Client: A loop phenylalanine, flanked by prolines, marks this site on immunity protein 35 of a polymorphic toxin system.

The target sequence is: MTTAPRTTDEALAIARTTFQPLCADGTPATLNVQEFDLGFLIYATFPPTEPPSYGGSHLVISKADGSTMYVPNFPPDSAISLYRRQVGQA

The starting minibinder is: SNLPAILVAALLAAGPTAQQLINQIEFLIDKLKDKGKPDYKGAIKALKKLLKDVKRAKKKGKDSPKDLEKIVKKFAKKISDKDKKIILKLFQ

The predicted pose of the binder on its target:
Amino acid sequence: MTTAPRTTDEALAIARTTFQPLCADGTPATLNVQEFDLGFLIYATFPPTEPPSYGGSHLVISKADGSTMYVPNFPPDSAISLYRRQVGQA
Amino acid sequence: SNLPAILVAALLAAGPTAQQLINQIEFLIDKLKDKGKPDYKGAIKALKKLLKDVKRAKKKGKDSPKDLEKIVKKFAKKISDKDKKIILKLFQ
């Protein structure tokens, strides 16, 4: 159980405990945060020299209780839309 | 040349439960339907079959991560490369 984040910095701190995407050379990818009404979407961006990946995921952290959920590697707006479906079906 | 493995990875990378996978498949079907292109009908039909298989597995309690992987691998082997590419475009 984690404390619900209130800011993007708090969300990043939670994300760094479990979500560390790496480039092929072992260096960390850049993490980005997109805040929305239900939570924080954490997603990686990679240098343009990295090949595209279909097997990655994004992380969502809930504003309600700090819970985490991985979502498929969709564009951010689609990933958020799927997250809404996932929590509405719980 | 390894499209089946890529599709399996895309569908399972988030580590979904059976219910989460059901929601994900329904989302994919809805996205393809919203685009309305006639050449998407094969991909939609294939996703509807996958949806039925996952729902049956959940209802029977045969929905461990390994069970879901087997179902998704079977799906990925059976659908055409054209339909695999249609679905994979939604992950871009």
């Amino acid at each position: 159980m984690t404390t619900a984040p209130r800011t993007t910095d708090e969300a990043l701190a939670i994300a760094r405990t479990t979500f560390q995407p790496l480039c092929a050379d072992g260096t960390p990818a850049t993490l980005n945060v997109q805040e929305f009404d239900l939570g924080f979407l954490i997603y990686a961006t990679f240098p343009p020299t990295e090949p595209p990946s279909y097997g990655g995921s994004h992380l969502v952290i809930s504003k309600a209780d700090g819970s985490t959920m991985y979502v498929p590697n969709f564009p951010p707006d689609s990933a958020i839309s799927l997250y809404r479906r996932q929590v509405g079906q719980a | 040349s390894n499209l089946p493995a890529i599709l399996v990875a895309a569908l399972l990378a988030a580590g979904p439960t059976a219910q989460q996978l059901i929601n994900q498949i329904e989302f994919l079907i809805d996205k393809l339907k919203d685009k309305g292109k006639p050449d998407y009908k094969g991909a939609i039909k294939a996703l509807k079959k996958l949806l039925k298989d996952v729902k049956r597995a959940k209802k029977k309690g045969k929905d461990s991560p390994k069970d879901l992987e087997k179902i998704v691998k079977k799906f990925a082997k059976k659908i055409s490369d054209k339909d695999k590419k249609i679905i994979l475009k939604l992950f871009q």

How do they meet?

Consultant: All structures and outcomes here are computed predictions, and real binding may differ. That phenylalanine, target Phe74, meets binder Phe27, Leu28 and Phe91. The binder's second helix lies along the target helix bearing Leu82, Arg85 and Gln86, while its first helix reaches the target loop at Tyr54 and Gly55.

Client: What does tyrosine in place of binder Phe91 do?

Consultant: It is predicted to be beneficial, and becomes the running best. Either ring, on the fifth helix, rests against target Pro72 and Phe74, so these contacts leave the gain unexplained.

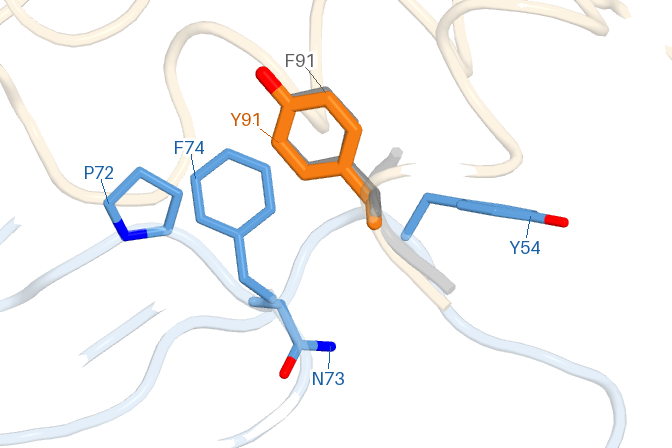
Tyrosine in place of Phe91 near target Pro72 and Phe74, with the old side chain gray, the new one orange and target residues blue. These views use one predicted model apiece and draw its polar contacts as dashes; some don't hold up in repeat predictions, and the text doesn't count them.

Client: And glutamate, arginine and tyrosine in place of Asp30, Tyr91 and Gln92?

Consultant: Predicted affinity falls sharply. Glu30 keeps the salt bridge to target Arg85, and Arg91 still meets target Pro72 and Phe74, though without an aromatic ring. Position 92 trades its hydrogen bond to target Tyr54 for packing against His58 and Asn73. No swap can be blamed alone.

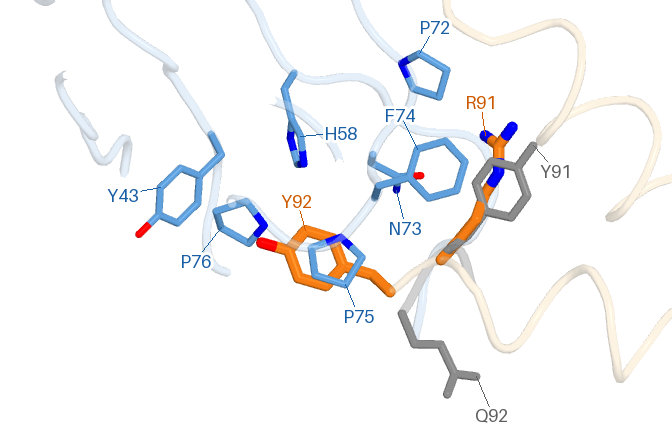
Arginine and tyrosine in place of Tyr91 and Gln92, near target His58, Asn73 and Phe74.

Client: What about valine in place of Phe27?

Consultant: The predicted effect is negative. The phenylalanine spans target Phe74, Ser78, Ser81, Leu82 and Arg85. Valine reaches only Phe74 and Leu82, probably too small to cover this patch.

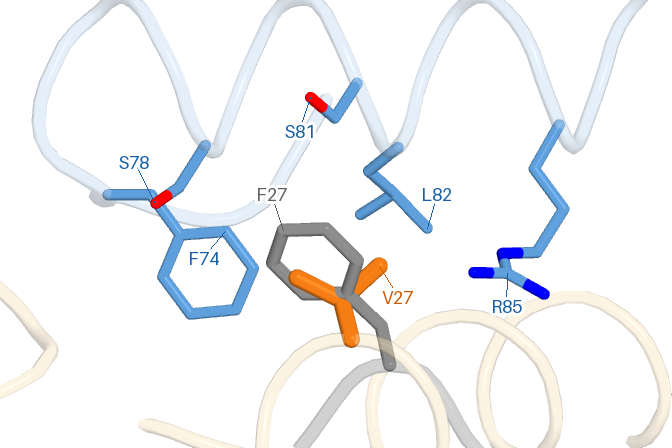
Valine in place of Phe27, near target Phe74 and Leu82.

Client: And asparagine in place of Phe27?

Consultant: That is predicted to be strongly deleterious. No reliable binding arrangement emerges, suggesting that a small polar amide cannot stand in for the broad hydrophobic ring.

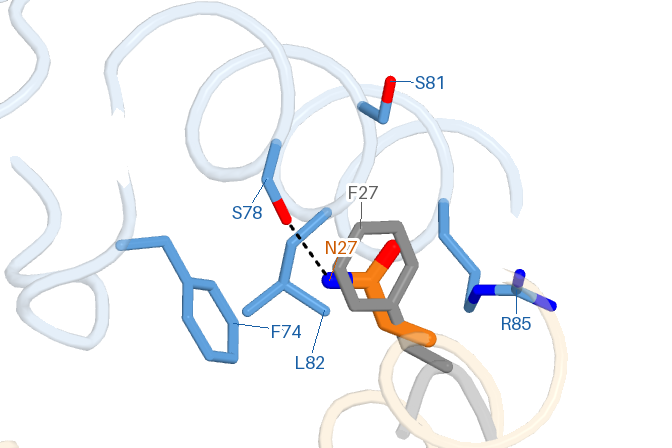
Asparagine in place of Phe27, near target Phe74, Leu82 and Arg85.

Client: How about leucine in place of Ala13 and arginine in place of Gln20?

Consultant: Predicted affinity falls steeply. Leu13 keeps target Gly55 but loses Gly56. Arg20 retains the backbone hydrogen bond with target Gln86 and adds Met69. Leucine may crowd the glycine loop, but its effect is not isolated.

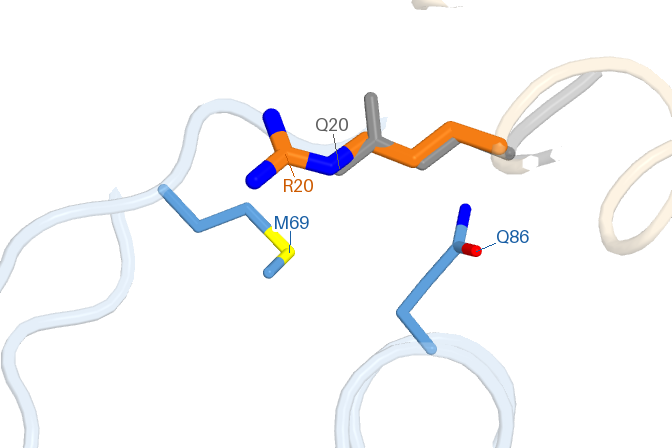
Arginine in place of Gln20, near target Met69 and Gln86.

Client: What of valine in place of Ala10, with phenylalanine in place of both Leu90 and Tyr91?

Consultant: The predicted effect is strongly negative. Val10 settles against target Tyr54, Phe90 stays peripheral, and Phe91 keeps its partners. Elsewhere the binder loses Gln20's hydrogen bond to target Gln86, Gln24's contact with target Leu82 and Leu88's with target Tyr54, hinting at a shifted fit.

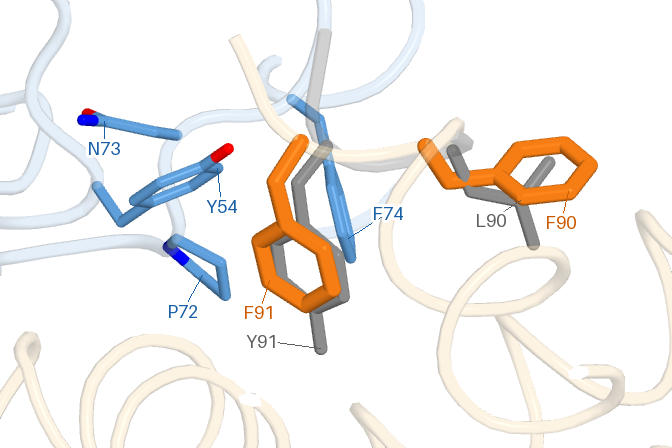
Phenylalanine in place of Leu90 and Tyr91, near target Pro72 and Phe74.

Client: And methionine, glutamate and isoleucine in place of Ala14, Asn23 and Tyr91?

Consultant: Together they are predicted to be highly deleterious. In the running best, Ala14 nestles against target Tyr70, Val71 and Pro72, Asn23 hydrogen bonds to target Gln86, and Tyr91 meets target Phe74. The variant cannot be placed with confidence, so the cause is unclear.

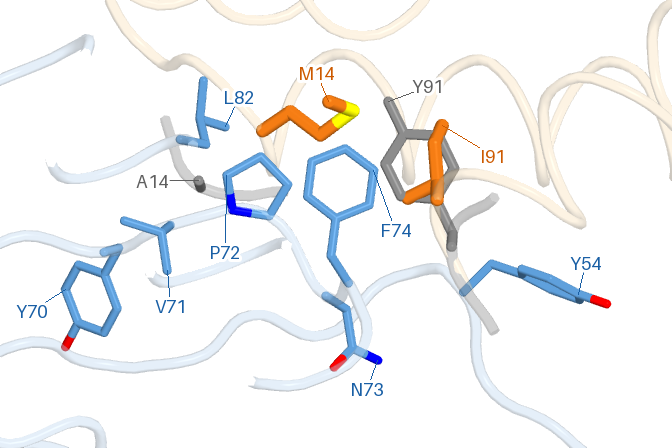
Methionine and isoleucine in place of Ala14 and Tyr91, laid onto the earlier design's pose near target Tyr70, Pro72 and Phe74.

Client: What about tyrosine in place of Ala14 and leucine in place of Tyr91?

Consultant: Predicted affinity falls a long way. Tyr14 keeps alanine's partners and adds target Ser57, while Leu91 loses target Pro72. Crowding at the binder's loop position 14 or the missing ring at 91 could be responsible.

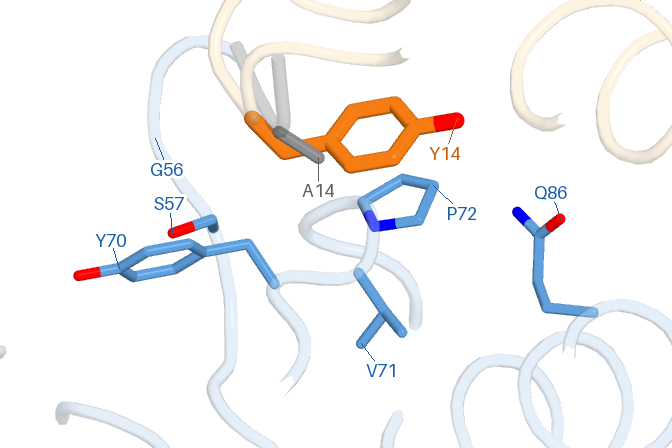
Tyrosine in place of Ala14, near target Ser57, Tyr70 and Pro72.

Client: And arginine in place of Gln24?

Consultant: The predicted effect is large and negative. Glutamine lies against target Pro72 and Leu82, whereas arginine keeps only Pro72. Binder Ala13 also loses target Gly56, and Ala14 loses target Tyr70 and Val71. A long, charged side chain probably fits this nonpolar spot poorly.

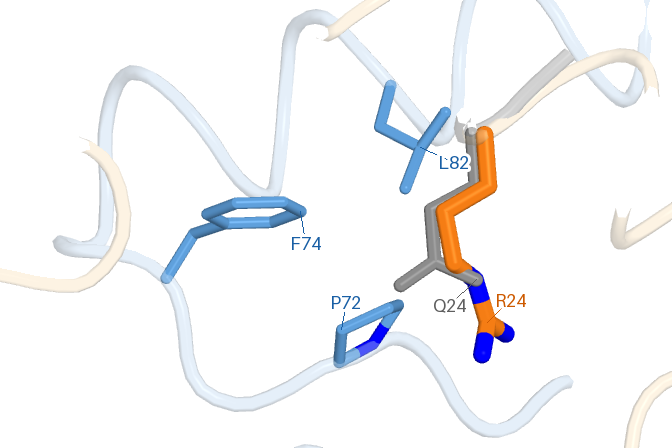
Arginine in place of Gln24, near target Pro72, Phe74 and Leu82.

Client: How do lysine, methionine and phenylalanine fare in place of Gln19, Gln24 and Tyr91?

Consultant: They are predicted to be deleterious. Position 19 still only grazes target Gln86, Met24 adds target Phe74, and Phe91 loses target Pro72. Undoing the earlier tyrosine swap may contribute, so methionine's own effect stays open.

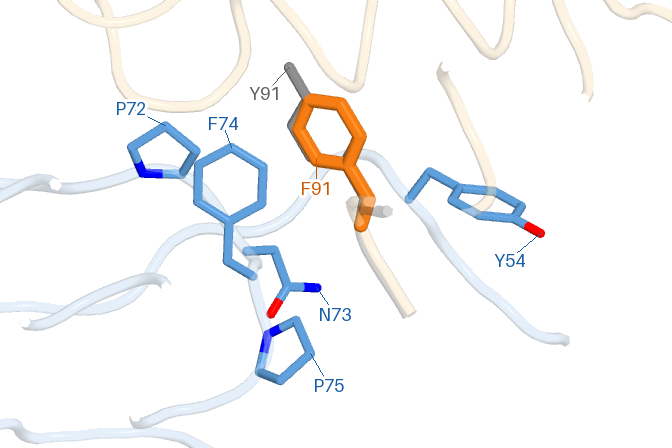
Phenylalanine in place of Tyr91, near target Pro72 and Phe74.

Client: What about threonine, tyrosine and arginine in place of Ala9, Asn23 and Gln24?

Consultant: Predicted affinity falls heavily. Thr9 remains marginal, and Tyr23 reaches target Gln89 but gives up the hydrogen bond to Gln86. Arg24 again loses target Leu82 while binder Ala13 and Ala14 shed contacts, so arginine may explain much of this.

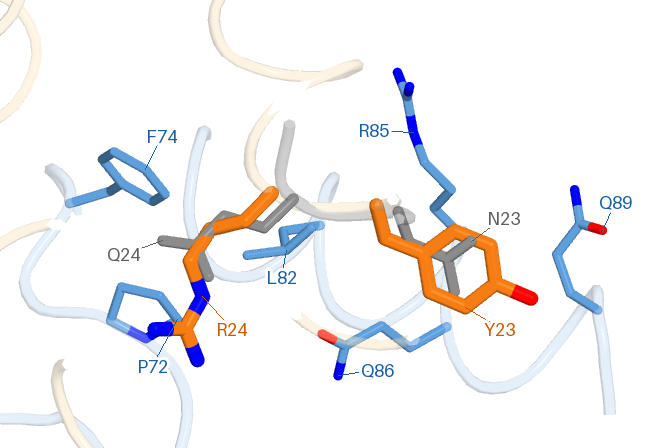
Tyrosine and arginine in place of Asn23 and Gln24, near target Pro72, Leu82 and Gln86.

Client: And glutamine in place of Ala10 with glycine in place of Ala13?

Consultant: Predicted affinity rises, and both swaps join Tyr91 in the running best. Gln10 extends light contact from target Tyr54 to Gly55, Pro72 and Asn73. Gly13 merely skims the target glycines that alanine pressed against. Binder Ala9 and Gln24 gain packing on target Tyr54 and Phe74 respectively, and Asn23 hydrogen bonds to target Gln89. The pair may let the helices settle more comfortably.

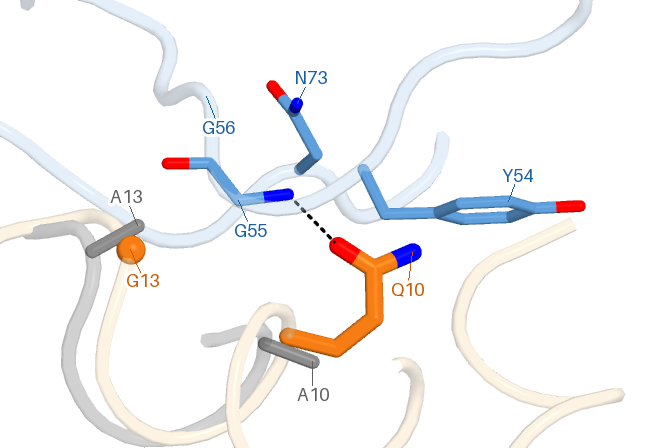
Glutamine and glycine in place of Ala10 and Ala13, near target Tyr54, Gly55 and Gly56.

Client: What of glycine, lysine and serine in place of Gln20, Gln24 and Asp30?

Consultant: That variant is predicted to be severely deleterious, with no dependable pose. It removes side chains that met target Gln86 and Arg85 and again puts a positive charge at binder position 24. Any of these could matter.

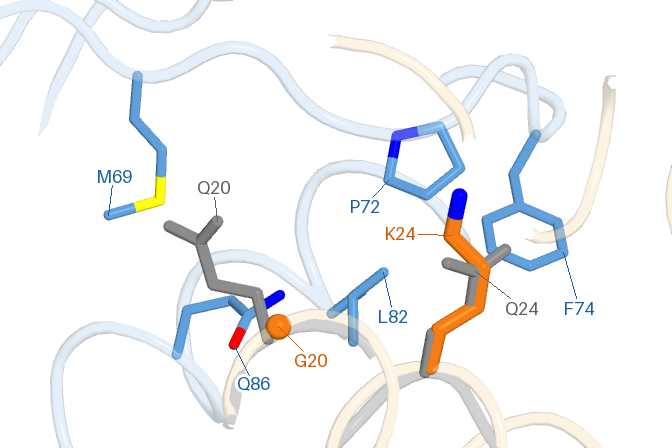
Glycine and lysine in place of Gln20 and Gln24, laid onto the earlier design's pose near target Pro72, Leu82 and Gln86.

Client: And proline, phenylalanine and arginine in place of Asp30, Leu90 and Gln92?

Consultant: The predicted effect is strongly negative. Arg92 gains a hydrogen bond between its backbone and that of target Asn73, and Phe90 makes only glancing contact. The salt bridge to target Arg85 disappears, along with hydrogen bonds to Gln86. Proline may also distort the second helix.

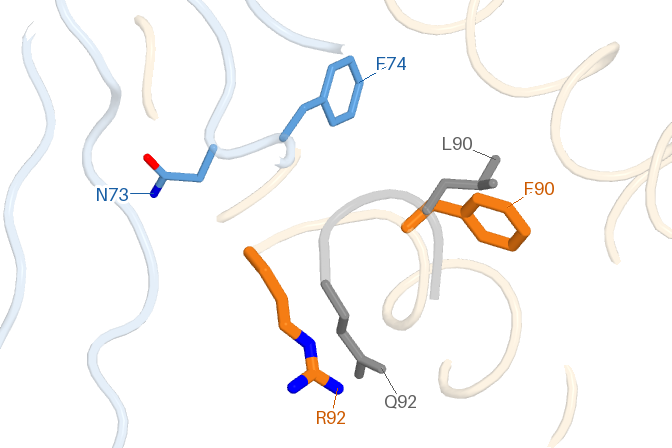
Phenylalanine and arginine in place of Leu90 and Gln92, near target Asn73 and Phe74.

Client: How about serine in place of Asp30 and tyrosine in place of Leu90?

Consultant: Predicted affinity falls. Tyr90 only brushes the target's Phe74 loop, although binder Gln92 gains contacts there. Neutral serine cannot form the salt bridge to target Arg85, and hydrogen bonds to target Gln86 go too, plausibly outweighing those gains.

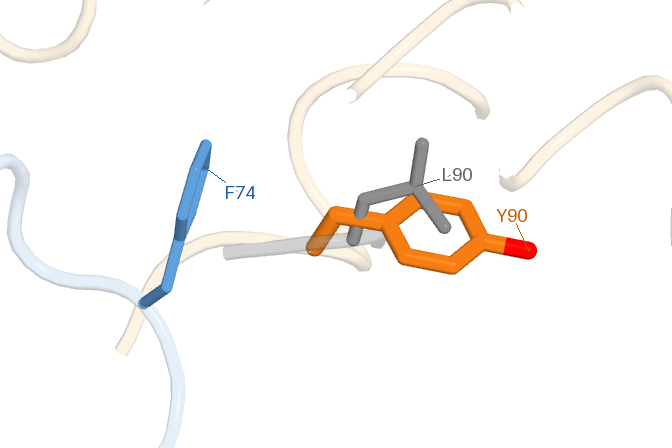
Tyrosine in place of Leu90, near target Phe74.

Client: What about methionine in place of both Leu28 and Phe75, with valine in place of Leu90?

Consultant: The predicted effect is positive, and all three enter the running best. Val90 sits against target Phe74, which leucine scarcely reached. Met28 keeps contact with that ring, though binder Gln24 loses it. Binder position 75 has no stable target contact either way, so any influence is probably indirect. Snugger packing around Phe74 is plausible, but no swap is isolated.

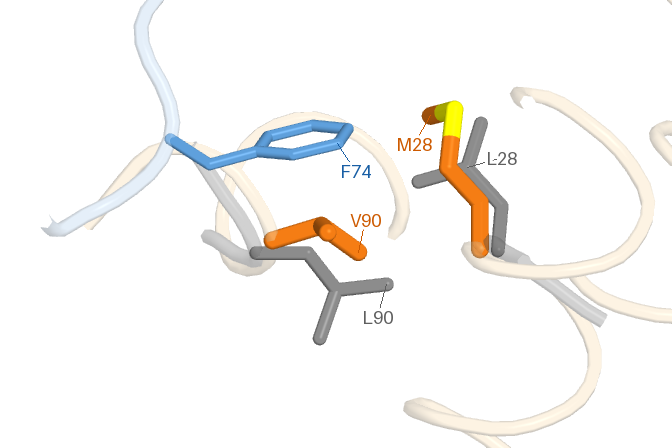
Methionine and valine in place of Leu28 and Leu90, near target Phe74.

Client: And isoleucine in place of Phe27 with phenylalanine in place of Tyr91?

Consultant: The pair is predicted to be deleterious. Ile27 loses target Ser78, Phe91 loses target Asn73, and binder Gln20's hydrogen bond to target Gln86 goes. This fits the earlier single swaps favoring Phe27 and Tyr91.

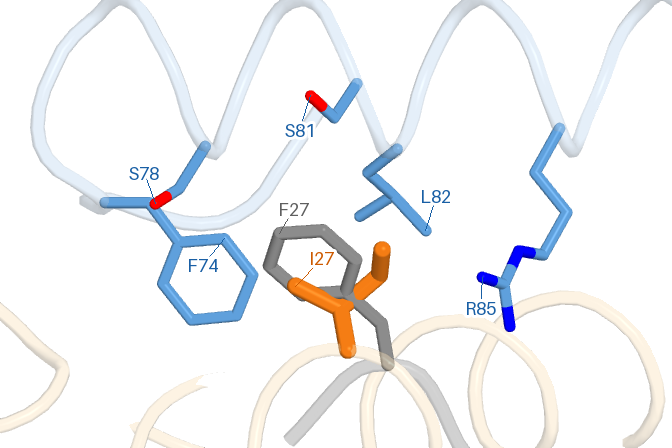
Isoleucine in place of Phe27, near target Phe74, Ser78 and Leu82.

Client: What does lysine in place of Glu26 do?

Consultant: It is predicted to be neutral and is not kept. Either side chain hardly reaches target Arg85, perhaps why reversing the charge matters little. Binder Lys31 gains a hydrogen bond to target Ser78, while Asn23 loses packing against target Gln86.

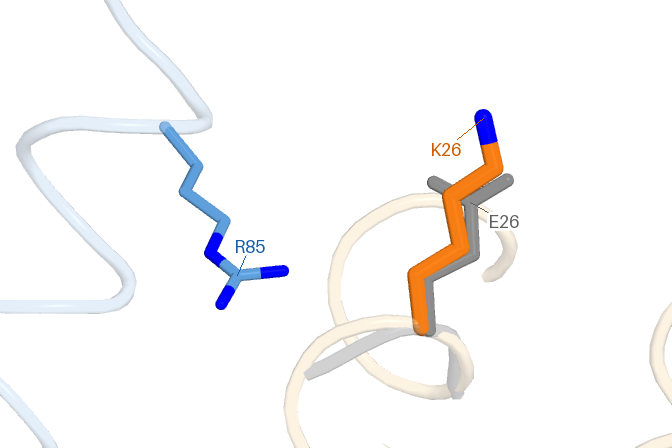
Lysine in place of Glu26, near target Arg85.

Client: Which design comes out best overall?

Consultant: The one carrying Gln10, Gly13, Met28, Met75, Val90 and Tyr91, predicted to be far better than the start. In its confidently modelled interface, Gln10 rests on target Tyr54 and hydrogen bonds to the backbone of Gly55.

Its sequence is: SNLPAILVAQLLGAGPTAQQLINQIEFMIDKLKDKGKPDYKGAIKALKKLLKDVKRAKKKGKDSPKDLEKIVKKMAKKISDKDKKIILKVYQ

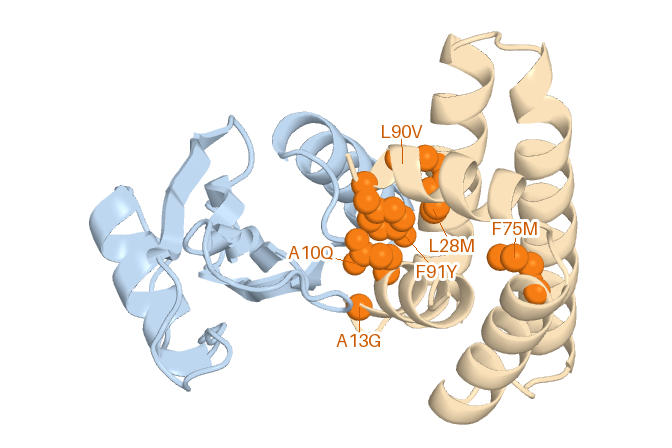
The final complex, with the target pale blue, the binder pale orange and side chains that differ from the start as orange spheres.

Client: So what does this target want from a binder?

Consultant: The predictions favor hydrophobic cover around target Phe74. The clearest evidence supports phenylalanine at binder position 27, bridging the target's loop and helix, and tyrosine at 91. Met28 and Val90 have support only as a group with Met75.

Along the target helix, they favor keeping binder Gln20 and Asn23 as hydrogen bond partners for Gln86, an uncharged Gln24 against target Pro72 and Leu82, and Asp30 opposite target Arg85. Near the target's Tyr54 loop, they favor binder Gln10 paired with Gly13, and a small Ala14 beside the target strand.

They argue against smaller or polar side chains at binder position 27 and positive charge at 24. Bulk at 13 or 14, aromatic rings at 90 and loss of the acid at 30 also look unfavorable, though that evidence comes only from combined swaps.